# Reshaping a nanobody against a CesT family chaperone

The starting design is a 118-residue nanobody (VHH), modelled against a CesT family type III secretion system chaperone from Enterobacterales.

Target: MMRSDKILKEFGNHIGVRNMIFDHQRSCSLMINKDNVIIINDIQDTSIMISCIIGPVSKQQISDSKTAMELLSMNMLFAAENGPYVGYEPNSSALVLSVTNNHEEMSPLIMESQISYLLQNKQHVTSTLAERGINLI

Starting nanobody: EVQLVESGGGLVQPGGSLRLSCAASDYISSIHIIGWYRQAPGKGREFVAAIRDDGSTRYADSVKGRFTISRDNSKNTVYLQMNSLRAEDTAVYYCAAVKNPGSPRAYWGQGTQVTVSS

Computed backbone of the complex, before any changes:
């Protein structure tokens, strides 16, 4: 059993979900508050990446240079604050907000804290884009 | 660095109540999440309850409906109200916190003993 498997199992116990396991691609998905998808990934048993799906984007939206520049600018602000990072996942055509941590320092309370943090920042990203005329679904 | 000090433990009869306190060295409004864990002799540490900076709460199924976590920002303290105590609630109760999720570190208190015995 890998250390990341033990961490995920402990987190499952922490939130009351039995038998939380990684799939064959080393990924585990959660639905929080009915509409927030959280994805937990094991990175070669060295790191845990936790991601929140912000939402789908159209190819027209993501191809717009104004949208790309806003997302890049947000990442610079996040980096200054040790915040999450914004990415685009092309296979699912979704914007994603992520944090990555060394698995040796992970614990269930830290994971819950980071998931809450991602959800708070998802709202911030969505609001910021909307203020600049970029409306996600 | 966050220092946490638990208090309020003791001996109580089944069906009784206790209120645990966790005093923090930093403003609790600046701490992202504070929670309670417990450890019975010979067992692993188990989650009990948590409260986030936005006031939202989470409970383990074994305590839901009997325990209530709350906070008082003016006293810089998080409380765990434990009602309808049972023998299986006997444990050392620890307060734990994560201050900044962007630079995560868990801080732990020293623990306070709760014993439920007739």
């Amino acid at each position: 059993m890998m250390r990341s498997d033990k961490i995920l199992k402990e987190f499952g116990n922490h939130i009351g979900v039995r038998n939380m396991i990684f799939d064959h691609q080393r990924s585990c998905s959660l639905m929080i508050n009915k509409d927030n998808v959280i994805i937990i990934n094991d990175i070669q048993d060295t790191s845990i990446m936790i991601s929140c799906i912000i939402g789908p984007v159209s190819k027209q939206q993501i191809s717009d240079s104004k949208t790309a520049m806003e997302l890049l600018s947000m990442n610079m602000l996040f980096a200054a604050e040790n915040g999450p990072y914004v990415g685009y996942e092309p296979n699912s055509s979704a914007l994603v907000l992520s944090v990555t941590n060394n698995h040796e320092e992970m614990s269930p309370l830290i994971m819950e804290s980071q998931i809450s943090y991602l959800l708070q920042n998802k709202q911030h990203v969505t609001s910021t884009l909307a203020e600049r005329g970029i409306n996600l679904i | 660095e966050v220092q946490l000090v638990e208090s309020g433990g003791g001996l109580v009869q089944p069906g009784g109540s206790l209120r645990l306190s966790c005093a923090a060295s930093d403003y609790i409004s600046s701490i992202h999440i504070i929670g309670w864990y417990r450890q019975a002799p010979g067992k692993g540490r188990e989650f009990v309850a948590a409260i986030r900076d936005d006031g939202s709460t989470r409970y383990a199924d074994s305590v839901k409906g009997r325990f209530t976590i709350s906070r008082d920002n003016s006293k810089n303290t998080v409380y765990l109200q434990m009602n309808s105590l049972r023998a299986e609630d006997t444990a050392v109760y620890y307060c734990a916190a994560v201050k900044n999720p962007g630079s995560p570190r868990a801080y732990w208190g020293q623990g306070t003993q709760v014993t439920v015995s007739s």

Every structure and outcome here is a computer prediction, not a measurement. Residues are numbered sequentially along each chain, not by an antibody scheme.

The nanobody sits mainly against one target helix. In CDR1, H32 hydrogen-bonds to target S113 and touches Y117, while I33 rests on target L109, E112 and S113. R52 and R58 of CDR2 form salt bridges with target E112. In CDR3, V98, P104 and A106 gather around target I110, P101 lies against target Q114 and Y117, and S103 hydrogen-bonds to target N82. Framework residues Y37 and F47 meet target H14 on another helix.

Each variant is made from, and compared with, the best design so far.

## P101->N

Would you keep the P101->N variant or drop it?

Result: Drop it; predicted binding suffers.

The CDR3 proline lies against target Q114 and Y117, with a backbone hydrogen bond to Q114. Asparagine is more polar and frees the backbone, but this variant has no reliable modelled placement, so contacts cannot tell us the cause.

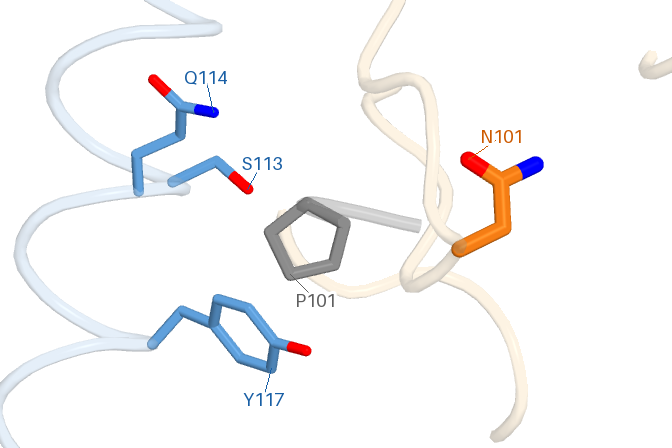
P101->N laid onto the earlier design's pose near target S113, Q114 and Y117, with the old side chain gray, the new one orange and target residues blue. Throughout, dashed lines are the polar contacts of just the one model drawn; the discussion ignores those that don't recur across predictions.

## H32->F/P101->R/P104->R

Weaker or stronger: the binder with H32->F/P101->R/P104->R?

Result: Stronger, by prediction, and we carry all three forward.

In CDR1, F32 gives up histidine's hydrogen bond to target S113 and lies along E112, S113 and S116. In CDR3, R101 hydrogen-bonds to target S116 while still touching Y117, and R104 leaves target I110 to hydrogen-bond with target N101. The long arginines plausibly reach polar partners that proline cannot. The whole pose also shifts, bringing binder D61 into a salt bridge with target R18, so no single substitution earns the credit.

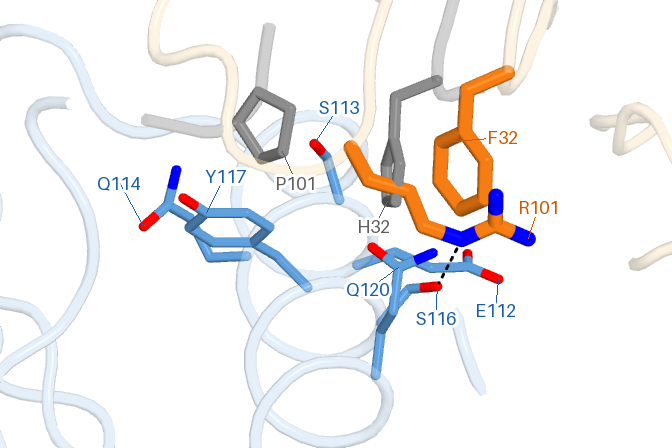
H32->F and P101->R with target E112, S113, Q114, S116, Y117 and Q120.

## A106->D

What consequence does A106->D have for binding to the target?

Result: Predicted binding becomes stronger, and D106 stays.

Alanine at this CDR3 position only rests on target I110. Aspartate preserves that contact and adds a hydrogen bond to target S107, just before the helix. A carboxylate is a good acceptor for a serine hydroxyl, which may explain the gain.

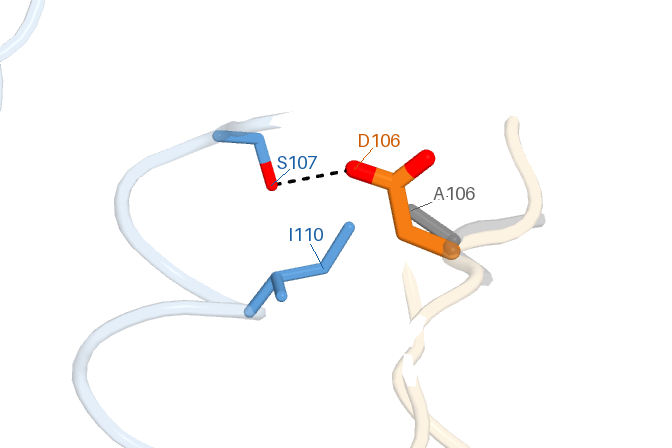
A106->D with target S107 and I110.

## S103->Y

Would you keep the S103->Y variant or drop it?

Result: Drop it; modelled binding suffers.

In the current pose, S103 of CDR3 makes a backbone hydrogen bond to target Q114. Tyrosine loses it and only grazes target I110, S113 and Q114. The ring is probably too bulky for a place where the loop runs close to the helix.

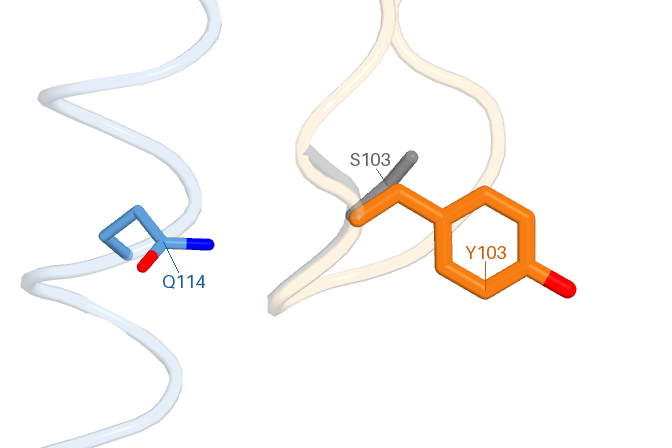
S103->Y with target Q114.

## R58->F

Weaker or stronger: the binder with R58->F?

Result: Neither; the prediction is about the same, and we retain R58.

In CDR2, arginine touches target I15 and pairs with target E112, whereas phenylalanine rests on target H14. A salt bridge disappears at no clear cost, suggesting that it contributes little or that new packing compensates.

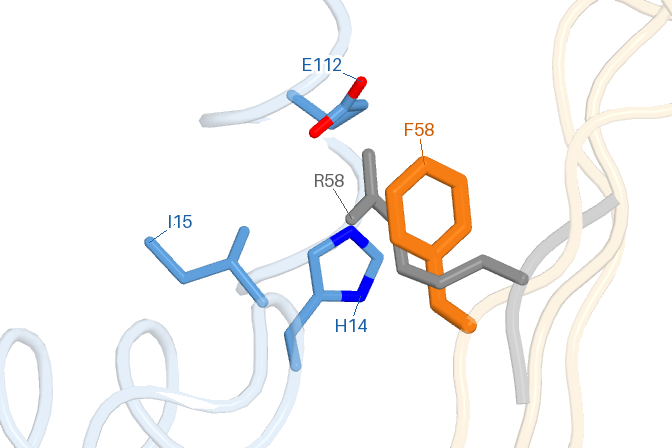
R58->F with target H14, I15 and E112.

## A97->P/R104->S/R105->W

What consequence does A97->P/R104->S/R105->W have for binding?

Result: Predicted binding becomes far weaker, and we discard all three.

Before these CDR3 substitutions, A97 skims target L109, R105 skims target I110, and R104 hydrogen-bonds to target N101 and the T100 backbone. Afterwards, no dependable pose emerges. Proline could distort the loop's base, serine could fall short of arginine's partners, or tryptophan could crowd the interface. This variant cannot separate those possibilities.

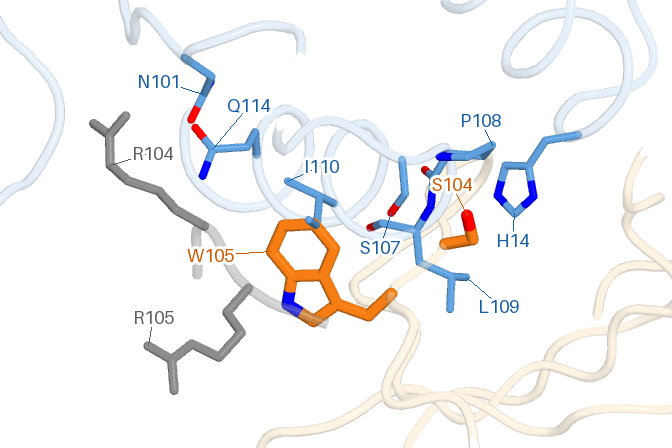
R104->S and R105->W laid onto the earlier design's pose near target H14, N101, S107, P108, L109, I110 and Q114.

## R105->K

Would you keep the R105->K variant or drop it?

Result: Either way; predicted binding hardly shifts, and R105 remains.

Both side chains are long and positive, and both merely brush target I110 from CDR3. Binder Y37 loses its hydrogen bond to target H14, so that bond alone seems not to decide an outcome.

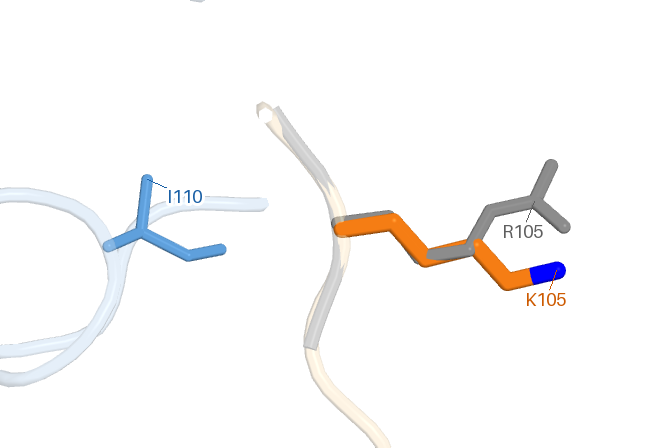
R105->K with target I110.

## R105->I

Weaker or stronger: the binder with R105->I?

Result: Weaker in the model, so we leave it behind.

Isoleucine makes fuller contact than arginine, settling against target E105 and I110, but the pose moves. Binder F32 loses target S116, and binder Y37 trades target H14 and L109 for E105. A branched hydrophobic residue may gain local packing at the expense of the wider fit.

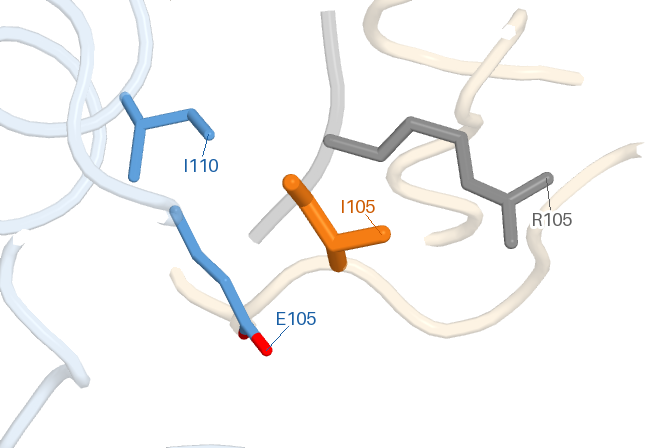
R105->I with target E105 and I110.

## D106->N

What consequence does D106->N have for binding?

Result: Computed binding becomes weaker, and we keep D106.

Asparagine has the same contacts as aspartate, hydrogen-bonding to target S107 and touching I110, though binder Y37 and R101 lose contacts elsewhere. With similar shapes, charge is the likely difference: a carboxylate may accept the hydrogen bond more strongly than a neutral amide.

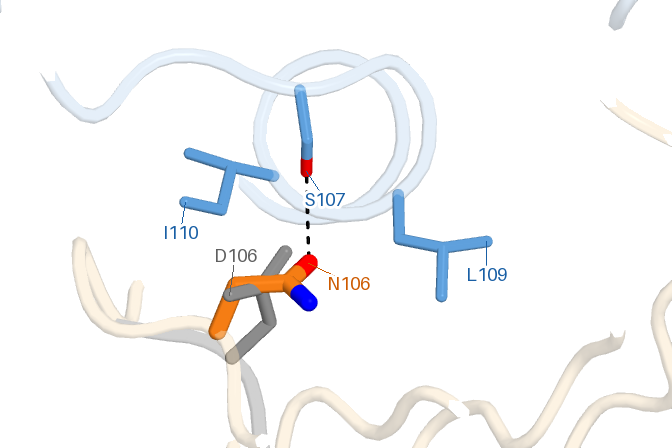
D106->N with target S107, L109 and I110.

## I33->Y

Would you keep the I33->Y variant or drop it?

Result: Drop it; binding is expected to suffer.

In CDR1, isoleucine now lightly touches target L109 and E112. Tyrosine leans on E112 alone, and binder V98 loses its contact with target I110. The rigid ring may disturb the neighbouring hydrophobic packing.

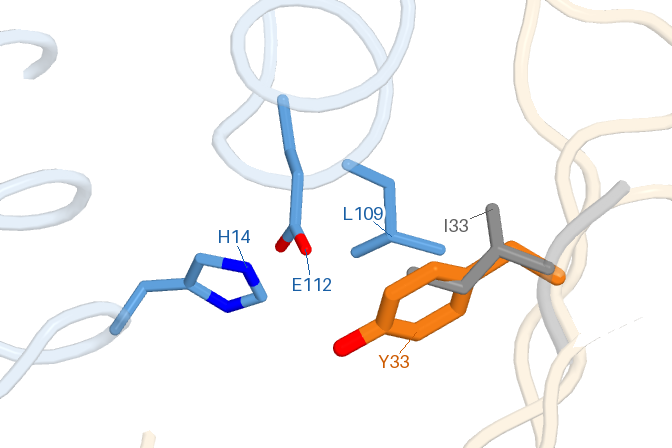
I33->Y with target H14, L109 and E112.

## R52->K/A96->V/R101->E

Weaker or stronger: the binder with R52->K/A96->V/R101->E?

Result: Weaker, as predicted here, and none is carried forward.

K52 in CDR2 preserves the salt bridge to target E112, and V96 in CDR3 presses more fully on target L109 than alanine does. E101 keeps arginine's contacts with target S116 and Y117 but loses Q120. The charge reversal is a suspect, yet these modest contact changes identify no culprit.

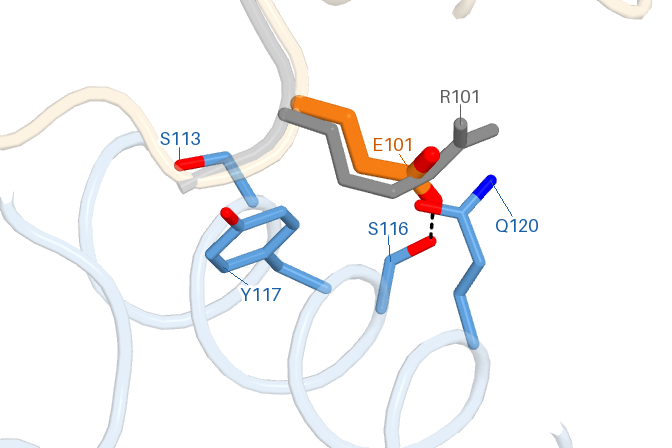
R101->E with target S113, S116, Y117 and Q120.

## S103->A

What consequence does S103->A have for binding?

Result: Modelled binding becomes stronger, and we adopt A103.

Serine's backbone bonds to target Q114, while alanine's bonds to both S113 and Q114. Binder N100 and G102 lose their backbone bonds to S113 in this model. Taken with the tyrosine variant, this suggests that a small side chain lets the main chain approach the helix, and that the hydroxyl is unnecessary.

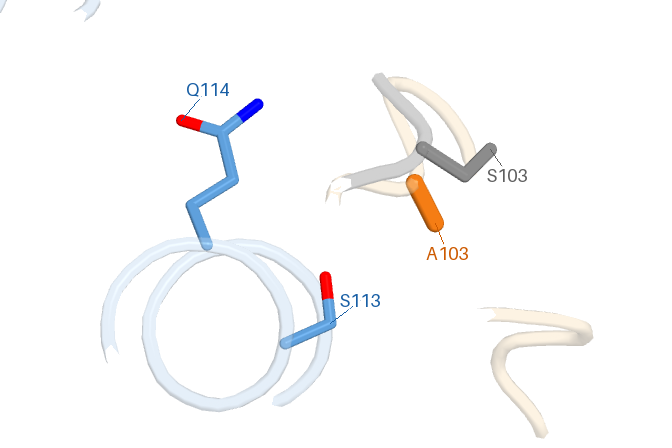
S103->A with target S113 and Q114.

## R58->N

Would you keep the R58->N variant or drop it?

Result: Keep it; predicted binding improves.

By now R58 hydrogen-bonds to the side chain and backbone of target H14, touches I15 and pairs with E112. Asparagine retains only the bond to the H14 backbone, so the contacts do not explain the gain. Perhaps a short side chain is cheaper to hold in place. As with phenylalanine, this salt bridge appears dispensable.

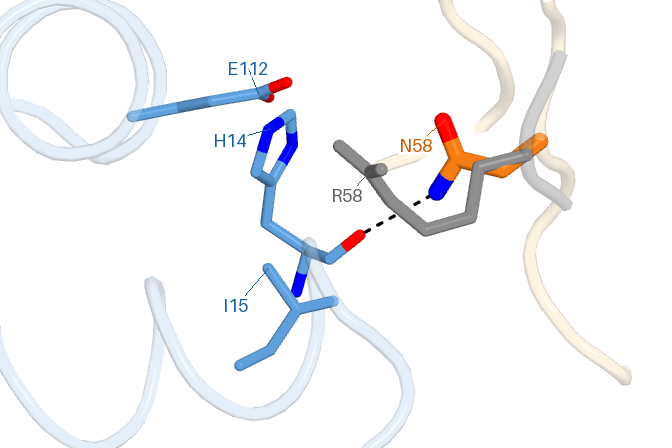
R58->N with target H14, I15 and E112.

## I33->M/G35->A/R105->K

Weaker or stronger: the binder with I33->M/G35->A/R105->K?

Result: Stronger in the prediction, and all three stay.

In CDR1, flexible M33 keeps isoleucine's contacts with target L109 and E112, and A35 just reaches L109, where glycine has no steady contact. Binder A96 also settles onto L109, while K105 in CDR3 still only brushes target I110. Since R105->K alone changed little earlier, a snugger fit around L109 is a reasonable inference, but neither CDR1 substitution is isolated.

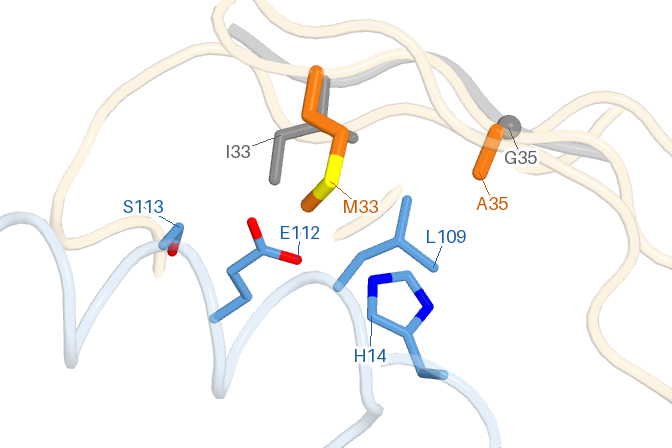
I33->M and G35->A with target H14, L109, E112 and S113.

## G102->D

What consequence does G102->D have for binding?

Result: Binding is predicted to become weaker, so G102 stays.

In the best design so far, this CDR3 glycine again bonds to target S113, backbone to backbone. Aspartate touches target Y117 instead, and binder A103 also loses its bond to S113. Glycine probably permits a turn or a close approach that aspartate hinders.

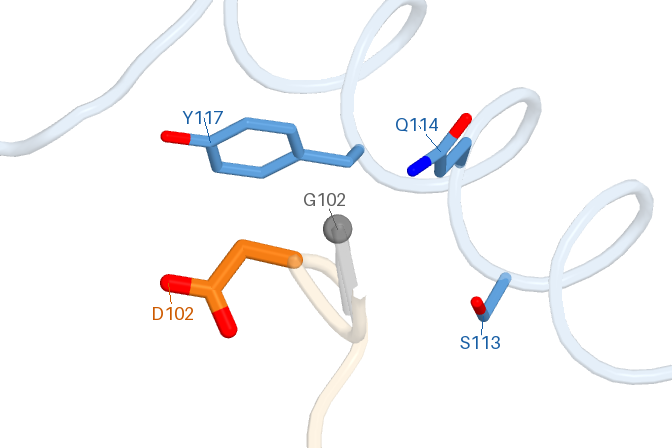
G102->D with target S113, Q114 and Y117.

## R101->K

Would you keep the R101->K variant or drop it?

Result: Either way; computed binding is about the same, and we retain R101.

Lysine lies against target S116 and Y117 as arginine does, but without the hydrogen bond to S116. That bond apparently adds little.

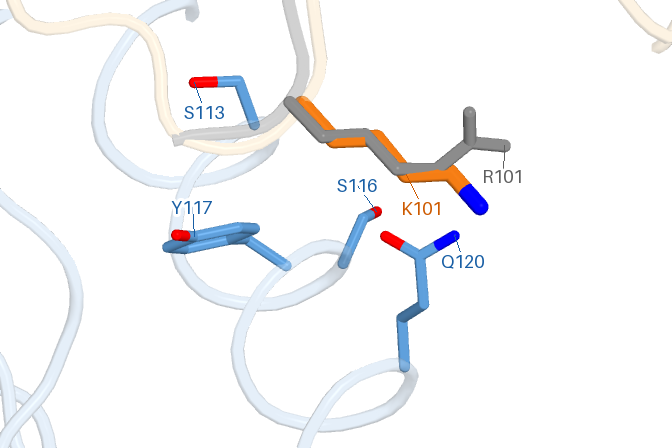
R101->K with target S113, S116, Y117 and Q120.

## R101->P

Weaker or stronger: the binder with R101->P?

Result: Neither; the prediction barely moves, and R101 remains.

Restoring the original proline gives up target S116 for contact with Y117 and Q120. Positive charge therefore seems unnecessary here. Arginine, lysine and proline all lay hydrocarbon against Y117, which may be what makes them interchangeable.

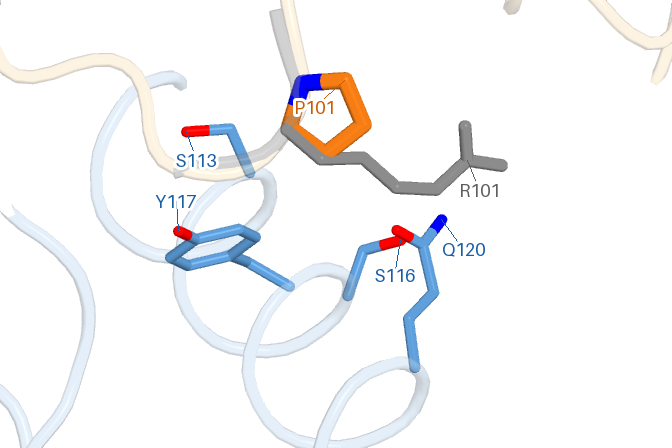
R101->P with target S113, S116, Y117 and Q120.

## R52->N

What consequence does R52->N have for binding?

Result: Predicted binding becomes weaker, and we keep R52.

Short, neutral asparagine scarcely reaches target E112, and the salt bridge from CDR2 is lost. The same substitution helps at binder position 58, but there R52 remains to pair with E112. This glutamate seems to need a positive partner.

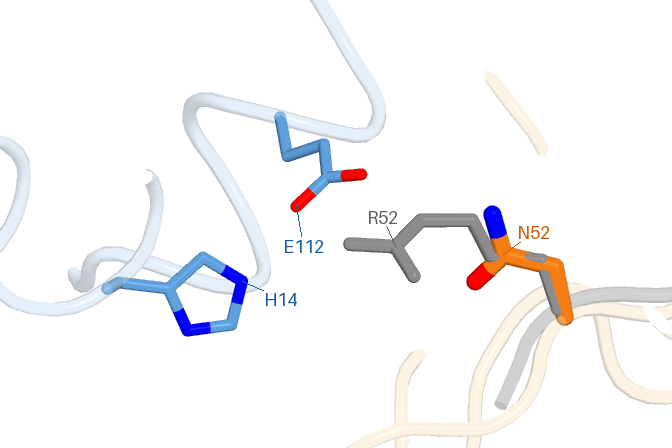
R52->N with target H14 and E112.

## What this target wants from a binder

The best design overall carries H32->F/I33->M/G35->A/R58->N/P101->R/S103->A/P104->R/R105->K/A106->D. It has a confidently modelled interface and is predicted to bind far better than the start.

Final nanobody: EVQLVESGGGLVQPGGSLRLSCAASDYISSIFMIAWYRQAPGKGREFVAAIRDDGSTNYADSVKGRFTISRDNSKNTVYLQMNSLRAEDTAVYYCAAVKNRGARKDYWGQGTQVTVSS

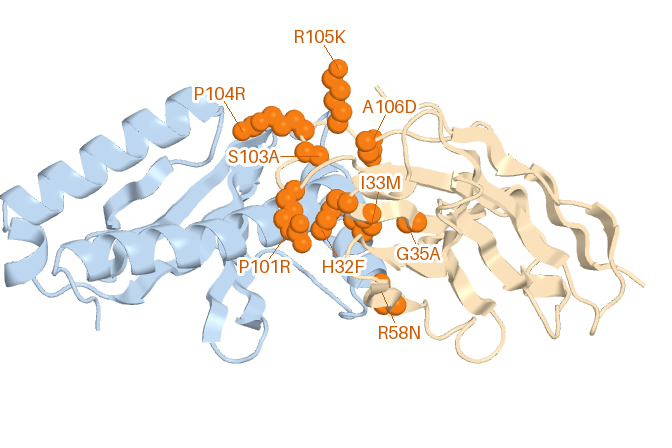
The final complex, with the target pale blue, the binder pale orange and side chains that differ from the start as orange spheres.

The predictions favor nonpolar packing around target L109 and I110, supplied by binder M33, Y37, A96 and V98, with F32 on target S113 and F47 on target H14. They favor small residues, G102 and A103, that let the CDR3 backbone bond to target S113 and Q114.

Among polar contacts, they favor a long positive side chain at binder 52 for target E112, aspartate at 106 for target S107, and a short amide at 58 for the target H14 backbone. Binder R104 reaches target T100 and N101, though its contribution is never tested alone. Binder position 101 accepts arginine, lysine or proline against target Y117, and 105 accepts arginine or lysine.

The predictions argue against tyrosine at binder 33 or 103, aspartate at 102, isoleucine at 105, and asparagine at 52, 101 or 106, as well as added contacts that come at the cost of the surrounding fit.